Side-chain recognition between a nanobody and a complex I assembly factor

The surface covered by this nanobody brought together a loop near the start of the target chain, several short strands and one face of a helix. The target was NADH dehydrogenase [ubiquinone] 1 alpha subcomplex assembly factor 3 from Sordariomycetidae. Nothing was tested at the bench, and all structures and effects on binding came from computation.

Target sequence: MDGSGVLLVGGEAFSWRPWGDRKSMVNPKGQWEVDTSAFNLLGLVWPRPDLLILGLGPEIRPLSPDTKRHITSLGMRVEVLDTRNAASQFNMLATERGVNDVAAALIPAGWKNE

Starting nanobody sequence: EVQLVESGGGLVQPGGSLRLSCAASGFTFENYLMSWVRQAPGKGLEWVSYIFVENDLINYADSVKGRFTISRDNSKNTLYLQMNSLRAEDTASYYCARLESVSTLSGVWGQGTLVTVSS

Backbone model:
Amino acid sequence: MDGSGVLLVGGEAFSWRPWGDRKSMVNPKGQWEVDTSAFNLLGLVWPRPDLLILGLGPEIRPLSPDTKRHITSLGMRVEVLDTRNAASQFNMLATERGVNDVAAALIPAGWKNE
Amino acid sequence: EVQLVESGGGLVQPGGSLRLSCAASGFTFENYLMSWVRQAPGKGLEWVSYIFVENDLINYADSVKGRFTISRDNSKNTLYLQMNSLRAEDTASYYCARLESVSTLSGVWGQGTLVTVSS
């Protein structure tokens, strides 16, 4: 699939491709399974946000336990939404709390798992 | 081949308006964050705006907030910048860009379209 998501942190925007070379980020249990390497930049930023909003395309699915555990090990709470709702939540929270307190990691709204 | 072609630049008086367009090809346009970047004569590059999701994930440089509006039409593979209340300091070459990083401005760039704001 041609495309790039976006990682929004500290008021900056970076290209984000959590799928790597894979066709799907959905595990056999139907959960979002995202490689830990996709979150490497969030381990390097200061100050670190306390909330990460994930927007993982048009479908709503639970996050795998391993993916959730990794994100929380970085010191963040995580909310998983479809991309459009995630973008809206990020805009609202970044305005209320400041761009250093919340980050977003979003894949394209039309992302299709194969 | 990825191509970005800007149009719509020209000469306009202070307080006037212009609408820039960027025709995109060679990639799945709707699946990318798209940006406008400008360069005033003799100056460095300044990021202007990006859009990822219409109406929800749009951002602007402080220097243009309230005056410029970014939009996109994914069915036409076209990025737009509506520029209102133009000022002399908006005089610049305006570039459409598919950036990998907004902070470094790395990515794929168009050739630019010149906007001159002058009496």

Residues were numbered sequentially along each chain, without an antibody numbering scheme. In the starting complex, the binder's CDR1 loop lay against target residues Asp2 to Val6, CDR2 spanned the strands and the helix bearing Arg84, and CDR3 ran alongside the target from Ala13 to Arg17. Each round made substitutions in the incumbent, the best design up to that point, and was judged against it.

In round 1, the interaction made by the V53L variant was predicted to gain strength over the starting design. Val53, in CDR2, had packed against the target's Arg84, whereas the longer leucine lightly brushed Thr83, Arg84, Ala87 and Ala109. The target's Leu106 also changed partners, from the binder's Phe52 to its Leu57. Leucine may have fitted the edge of the helix better, although such light contacts did not fully explain the gain. The variant became the incumbent.

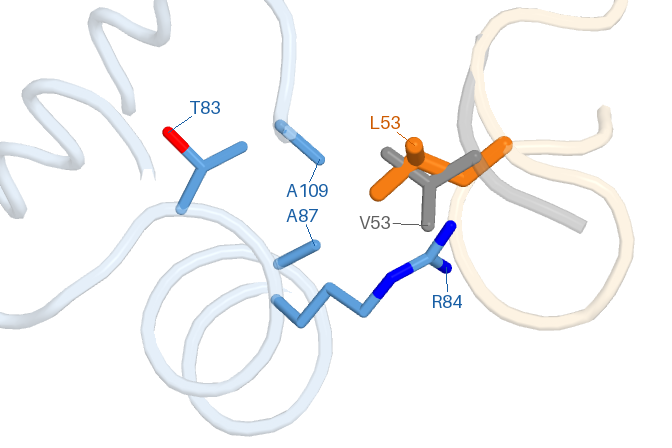
V53L beside target Thr83, Arg84, Ala87 and Ala109, with the old side chain in gray, the new one in orange and target residues in blue. Throughout, dashed lines are the polar contacts of just the one model drawn; a bond that most other predictions lack is treated as absent in the text.

Round 2 paired L53I with E100Q, which probably left the binder holding the target far less tightly. Ile53 packed against the target's Arg84, as valine had. In CDR3, Glu100 had formed a salt bridge with the target's Arg17 and a side-chain hydrogen bond to Ser15, but neutral glutamine kept only the backbone pairing with Ser15. Contacts of the binder's Asn31, Tyr32 and Phe52 also thinned. The missing charge was a plausible cause, though the two changes could not be separated, and neither was kept.

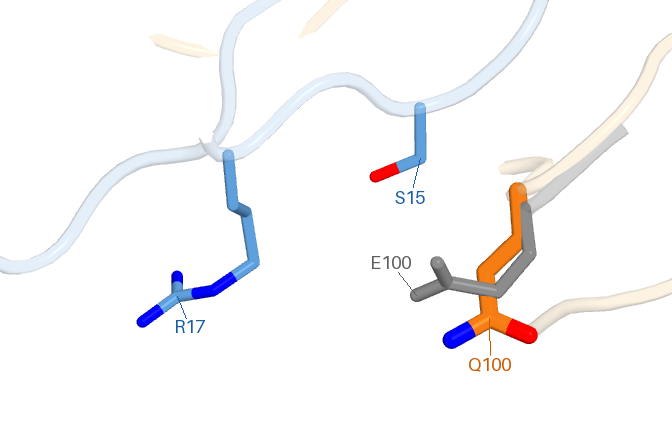
E100Q with target Ser15 and Arg17.

With L53F and V102R in place in round 3, the binder was predicted to underperform the incumbent by a wide margin. It could no longer be placed reliably on the target, so the new contacts were unknown. Val102, in CDR3, had packed against the target's Ala13 and paired with its backbone. A long, charged arginine there, or a rigid ring at position 53, may have been hard to accommodate. Both were discarded.

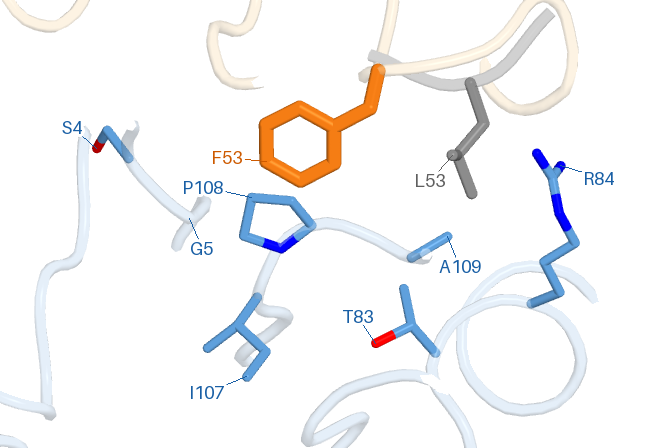
L53F, with the variant laid onto the earlier design's pose, near target Thr83, Arg84, Pro108 and Ala109.

In round 4, N31D, D56G and V102G together sharply reduced predicted binding, and no dependable arrangement of the complex emerged. Asn31, in CDR1, had hydrogen-bonded to the backbone of the target's Asp2 and Ser4 and rested against Pro108 and Trp111. Aspartate lacks its side-chain donor and could have been repelled by Asp2. The glycines removed side chains that had touched the target's Ala87 and Ala13, and may have loosened CDR2 and CDR3. No single change could be blamed, and the incumbent stood.

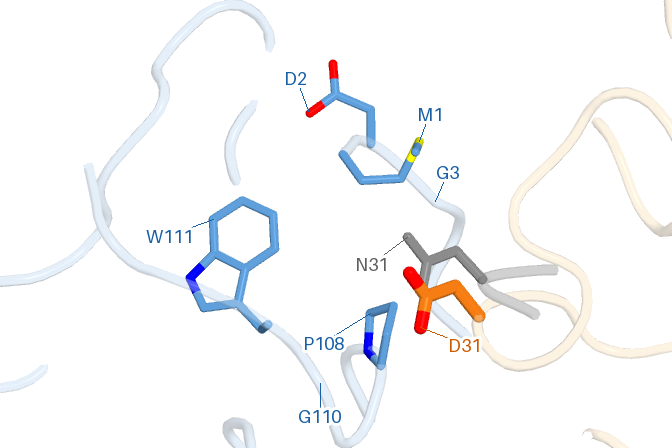
N31D among target Met1, Asp2, Gly3, Pro108 and Trp111.

The predicted outcome for E100D in round 5, relative to the incumbent, was a large loss, with the binder's position left uncertain. Aspartate retains the charge of glutamate but is one methylene shorter. Because this substitution came alone, it suggested that charge was not enough, and that the carboxylate needed the reach to engage the target's Ser15 and Arg17. Glu100 stayed.

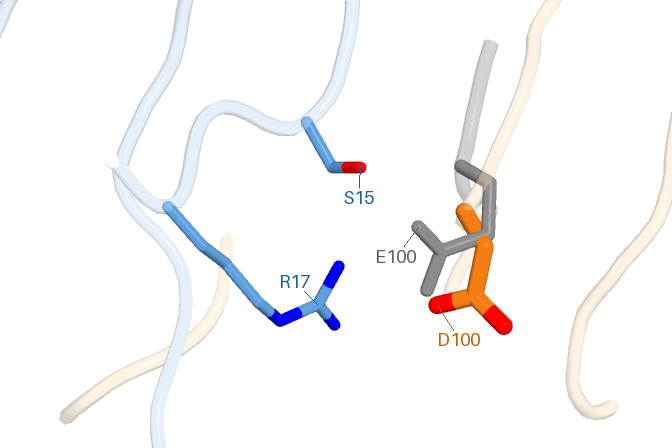
E100D, with the variant superimposed on the earlier design's pose, beside target Ser15 and Arg17.

In round 6, the interaction made by the Y32S variant was computed to be much weaker than the incumbent's. Tyr32, in CDR1, had lain across the target's Asp2, Gly3 and Ser4, hydrogen-bonding to Asp2 and to the Gly3 backbone. Serine made no lasting contact, and new packing by CDR2 against the target's Phe90 and Leu106 did not compensate. A hydroxyl was apparently of little use without the ring that positioned it and covered the loop. Tyrosine was retained.

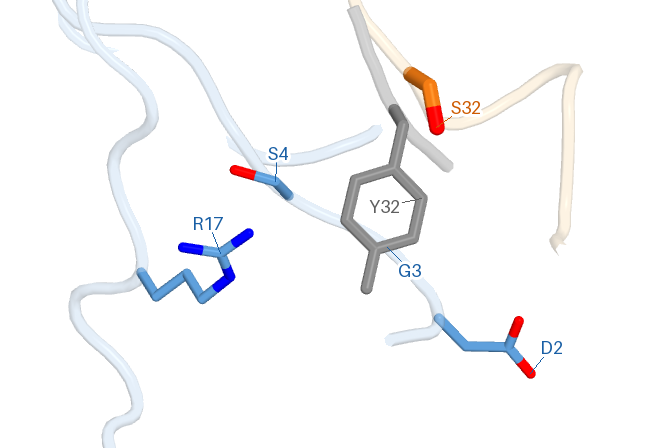
Y32S near target Asp2, Gly3, Ser4 and Arg17.

Round 7 combined N55D, D56L and S103A, which probably left the binder gripping the target more tightly. Asn55 had made no steady contact, but Asp55 formed a salt bridge with the target's Arg84. Asp56 had packed against Ala87 of the helix, and leucine extended this to Arg84 and Ser88 while keeping the backbone hydrogen bond to Asn91. In CDR3, Ser103 had only grazed the target's Glu12 and Phe14, whereas alanine settled against both and hydrogen-bonded to Glu12 through its backbone. Any of these could have contributed, and all three passed into the new incumbent.

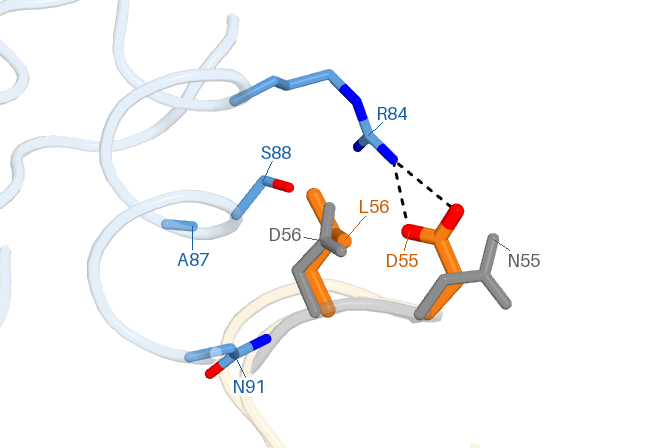
D56L and N55D with target Arg84, Ala87, Ser88 and Asn91.

With E54G and V102I in place in round 8, the binder was expected to outperform the incumbent. Position 54, in CDR2, had no steady target contact before or after. Ile102 preserved valine's packing and backbone pairing with the target's Ala13 and also reached Glu12. The binder's Leu53 came to rest against Thr83 and Pro108, perhaps because the neighboring glycine let the loop relax. The gain came despite the loss of Asp55's salt bridge, Ala103's hydrogen bond and Phe52's contact with the target's Ile107. Both substitutions were carried forward.

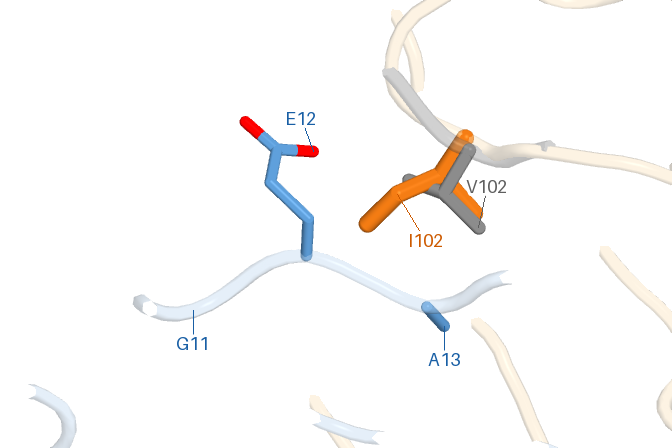
V102I beside target Gly11, Glu12 and Ala13.

In round 9, N31L and F52Y reduced predicted binding. Leu31 packed against the target's Gly3 and Pro108 and still paired with the Ser4 backbone, but could not replace asparagine's hydrogen bond to the Asp2 backbone. In CDR2, Tyr52 stayed on the target's Gly5 and Val6 and gained a hydrogen bond to the Ser4 backbone, while losing phenylalanine's contact with Pro108. The binder's Thr28, Tyr32 and Leu33 also lost packing, suggesting that CDR1 sat less snugly. The pair was dropped.

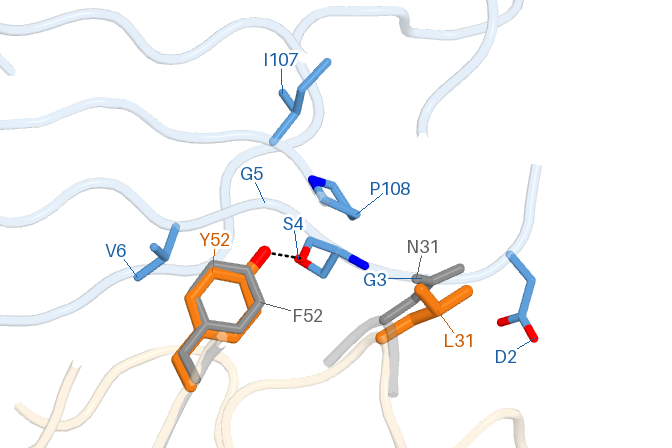
F52Y and N31L with target Asp2 to Val6, Ile107 and Pro108.

For E100Q with I102F in round 10, the computed outcome against the incumbent was a heavy loss. Gln100 gave up the salt bridge to the target's Arg17 and scarcely reached Ser15. Phe102 still touched Ala13 but lost the backbone pairing and the contact with Glu12, and the binder's Ser101 left the target's Phe14. CDR3 seemed to have peeled away from the strand, through the lost charge, the bulky ring or both. The incumbent was unchanged.

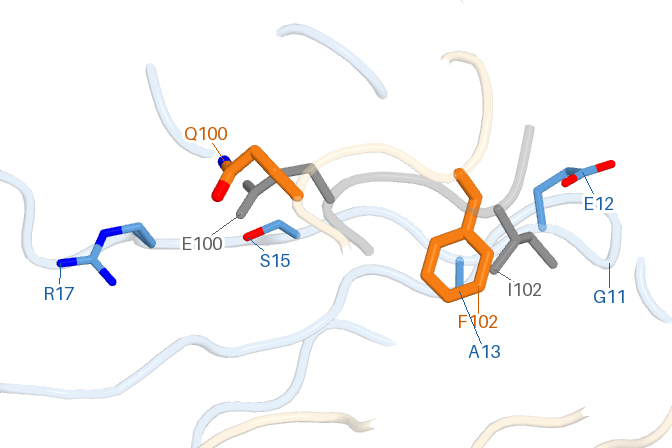
E100Q and I102F near target Glu12, Ala13, Ser15 and Arg17.

In round 11, the interaction made by the L56D and I102V variant was predicted to lose strength against the incumbent. Both changes restored starting residues. Asp56 traded leucine's packing on the target's Arg84 and Ala87 for a salt bridge with Arg84, and Val102 no longer reached Glu12. The binder's Leu57 lost Ala87 and Leu106, although Leu53 picked up Ala109 and Ala103 regained its hydrogen bond. The new polar bonds apparently did not repay the lost packing, and Leu56 and Ile102 remained.

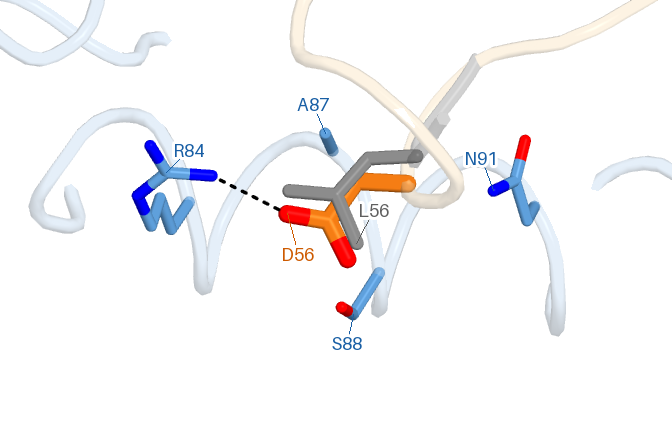
L56D with target Arg84, Ala87, Ser88 and Asn91.

Round 12 brought in Y32N, F52N and E100W, which probably left the binder attached far more weakly. No trustworthy complex was obtained. Small polar amides replaced the rings that had covered the target from Asp2 to Val6, and a bulky, uncharged tryptophan replaced the partner of Arg17. With all three CDRs altered, the cost could not be apportioned, and none of the changes survived.

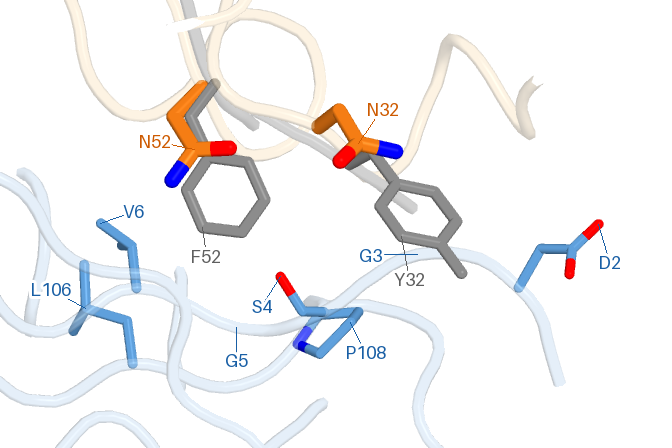
Y32N and F52N near target Asp2 to Val6, Leu106 and Pro108.

With T28M and F52N in place in round 13, the binder was predicted to fall well short of the incumbent. Thr28, in CDR1, had packed against and hydrogen-bonded to the target's Asp2, and Phe52 had covered Gly5, Val6 and Pro108. Neither replacement held a steady contact, and the binder's Leu33, Leu53 and Leu57 lost nonpolar partners as well. Methionine has no hydroxyl to offer Asp2, and asparagine was probably a poor match for a nonpolar patch. Both were set aside.

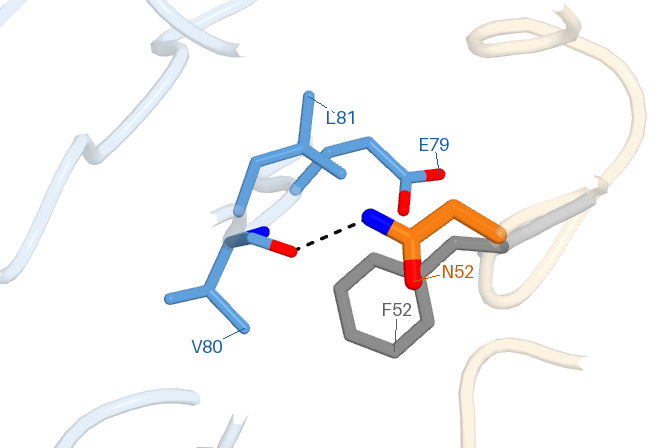
F52N, with the old binder laid onto the new pose, near target Glu79, Val80 and Leu81.

In round 14, Y32W and E100G greatly reduced modelled binding. Trp32 still hydrogen-bonded to the target's Asp2 and packed against Gly3 and Ser4, but lacked tyrosine's packing on Asp2 and its bond to the Gly3 backbone. Gly100 kept only the backbone pairing with Ser15, and the binder's Phe52 slipped off the target's Gly5. Since removing Glu100 could itself have explained the loss, tryptophan's effect remained uncertain. The incumbent was kept.

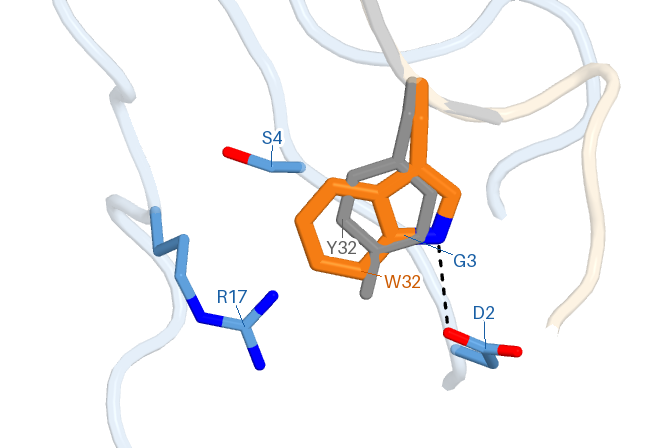
Y32W beside target Asp2, Gly3, Ser4 and Arg17.

The predicted outcome for L33I with L56E in round 15 was a large loss relative to the incumbent. Ile33, in CDR1, packed against the target's Val6 as leucine had. Glu56 still lay on Arg84 and Ala87, but formed no salt bridge and lost the backbone hydrogen bond to Asn91, while the binder's Leu57 came away from Ala87 and Leu106. An unpaired charge on this helix face may have been costly, though isoleucine's share was unknown. Neither was adopted.

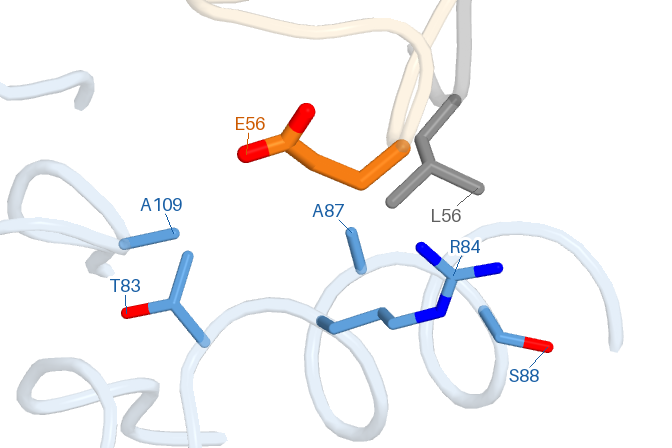
L56E with target Thr83, Arg84, Ala87, Ser88 and Ala109.

In round 16, the interaction made by the L56I variant was predicted to keep roughly the strength of the incumbent. Isoleucine reproduced leucine's packing against the target's Arg84 and Ala87 and its backbone hydrogen bond to Asn91, although the binder's Leu57 lost touch with Leu106. Nonpolar bulk seemed to matter more here than the exact branching. With no clear gain, Leu56 stayed.

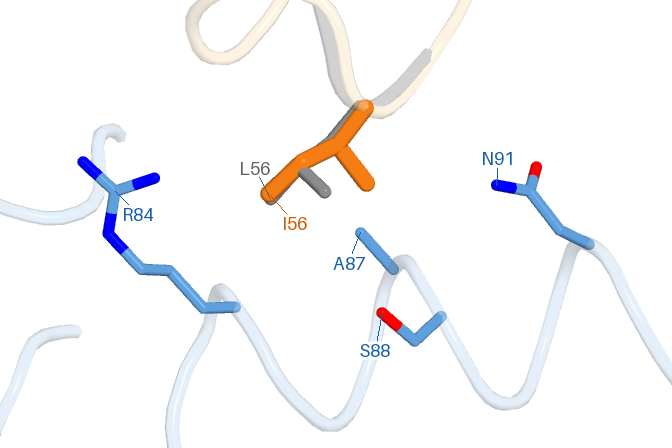
L56I with target Arg84, Ala87, Ser88 and Asn91.

Round 17 paired L33V with L57S, which probably left the binder holding the target much less firmly, and its placement became unreliable. Leu33 had touched the target's Val6, and Leu57, in CDR2, had rested among Leu8, Ala87 and Leu106. Shortening the first and making the second small and polar may have left these nonpolar surfaces poorly covered. Both were rejected.

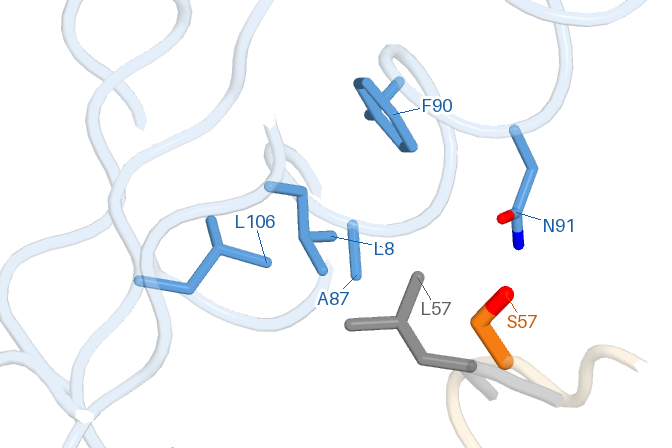
L57S, with the variant laid onto the earlier design's pose, near target Leu8, Ala87, Phe90, Asn91 and Leu106.

The best design overall was the incumbent from round 8, carrying V53L, E54G, N55D, D56L, V102I and S103A. It was predicted to bind far better than the starting nanobody, with a confidently modelled interface.

Final nanobody sequence: EVQLVESGGGLVQPGGSLRLSCAASGFTFENYLMSWVRQAPGKGLEWVSYIFLGDLLINYADSVKGRFTISRDNSKNTLYLQMNSLRAEDTASYYCARLESIATLSGVWGQGTLVTVSS

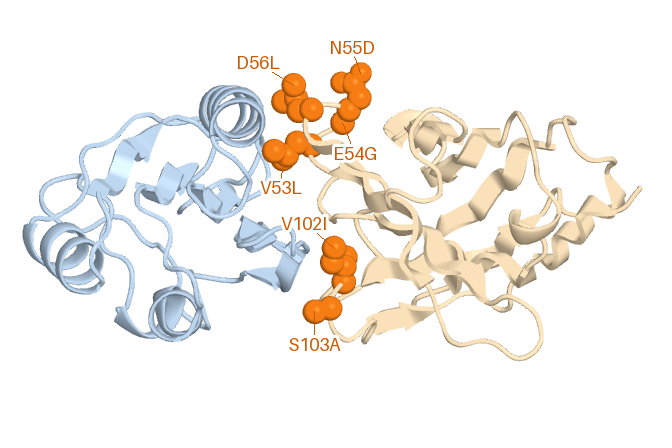
The whole final complex, with the target in pale blue, the binder in pale orange and the side chains that differ from the start as orange spheres.

The predictions favored a binder with precise polar anchors flanking a nonpolar center. The clearest needs, each shown by a lone substitution, were Tyr32, whose ring and hydroxyl met the target's Asp2 to Ser4, and Glu100, whose length and charge suited Ser15 and Arg17. Thr28 and Asn31 added hydrogen bonds to the target's opening loop, though they were only varied alongside other changes.

Between the anchors, the predictions favored leucine at binder position 53 beside the target's Thr83 and Pro108, and leucine or isoleucine at 56 against Arg84 and Ala87. Combined substitutions also supported Phe52 and Leu33 over the target's Val6, Leu57 against Leu8 and Leu106, and Ile102 on Glu12 and Ala13, with CDR3 keeping its backbone pairing to the strand. Gly54, Asp55 and Ala103 made no steady contact in the final complex, and their individual value was unresolved. The changes to avoid, on these predictions, were shrinking Tyr32 and shortening or neutralizing Glu100, and, less certainly, placing an acid at 56, small polar residues at 52 or 57, or a much larger side chain at 102.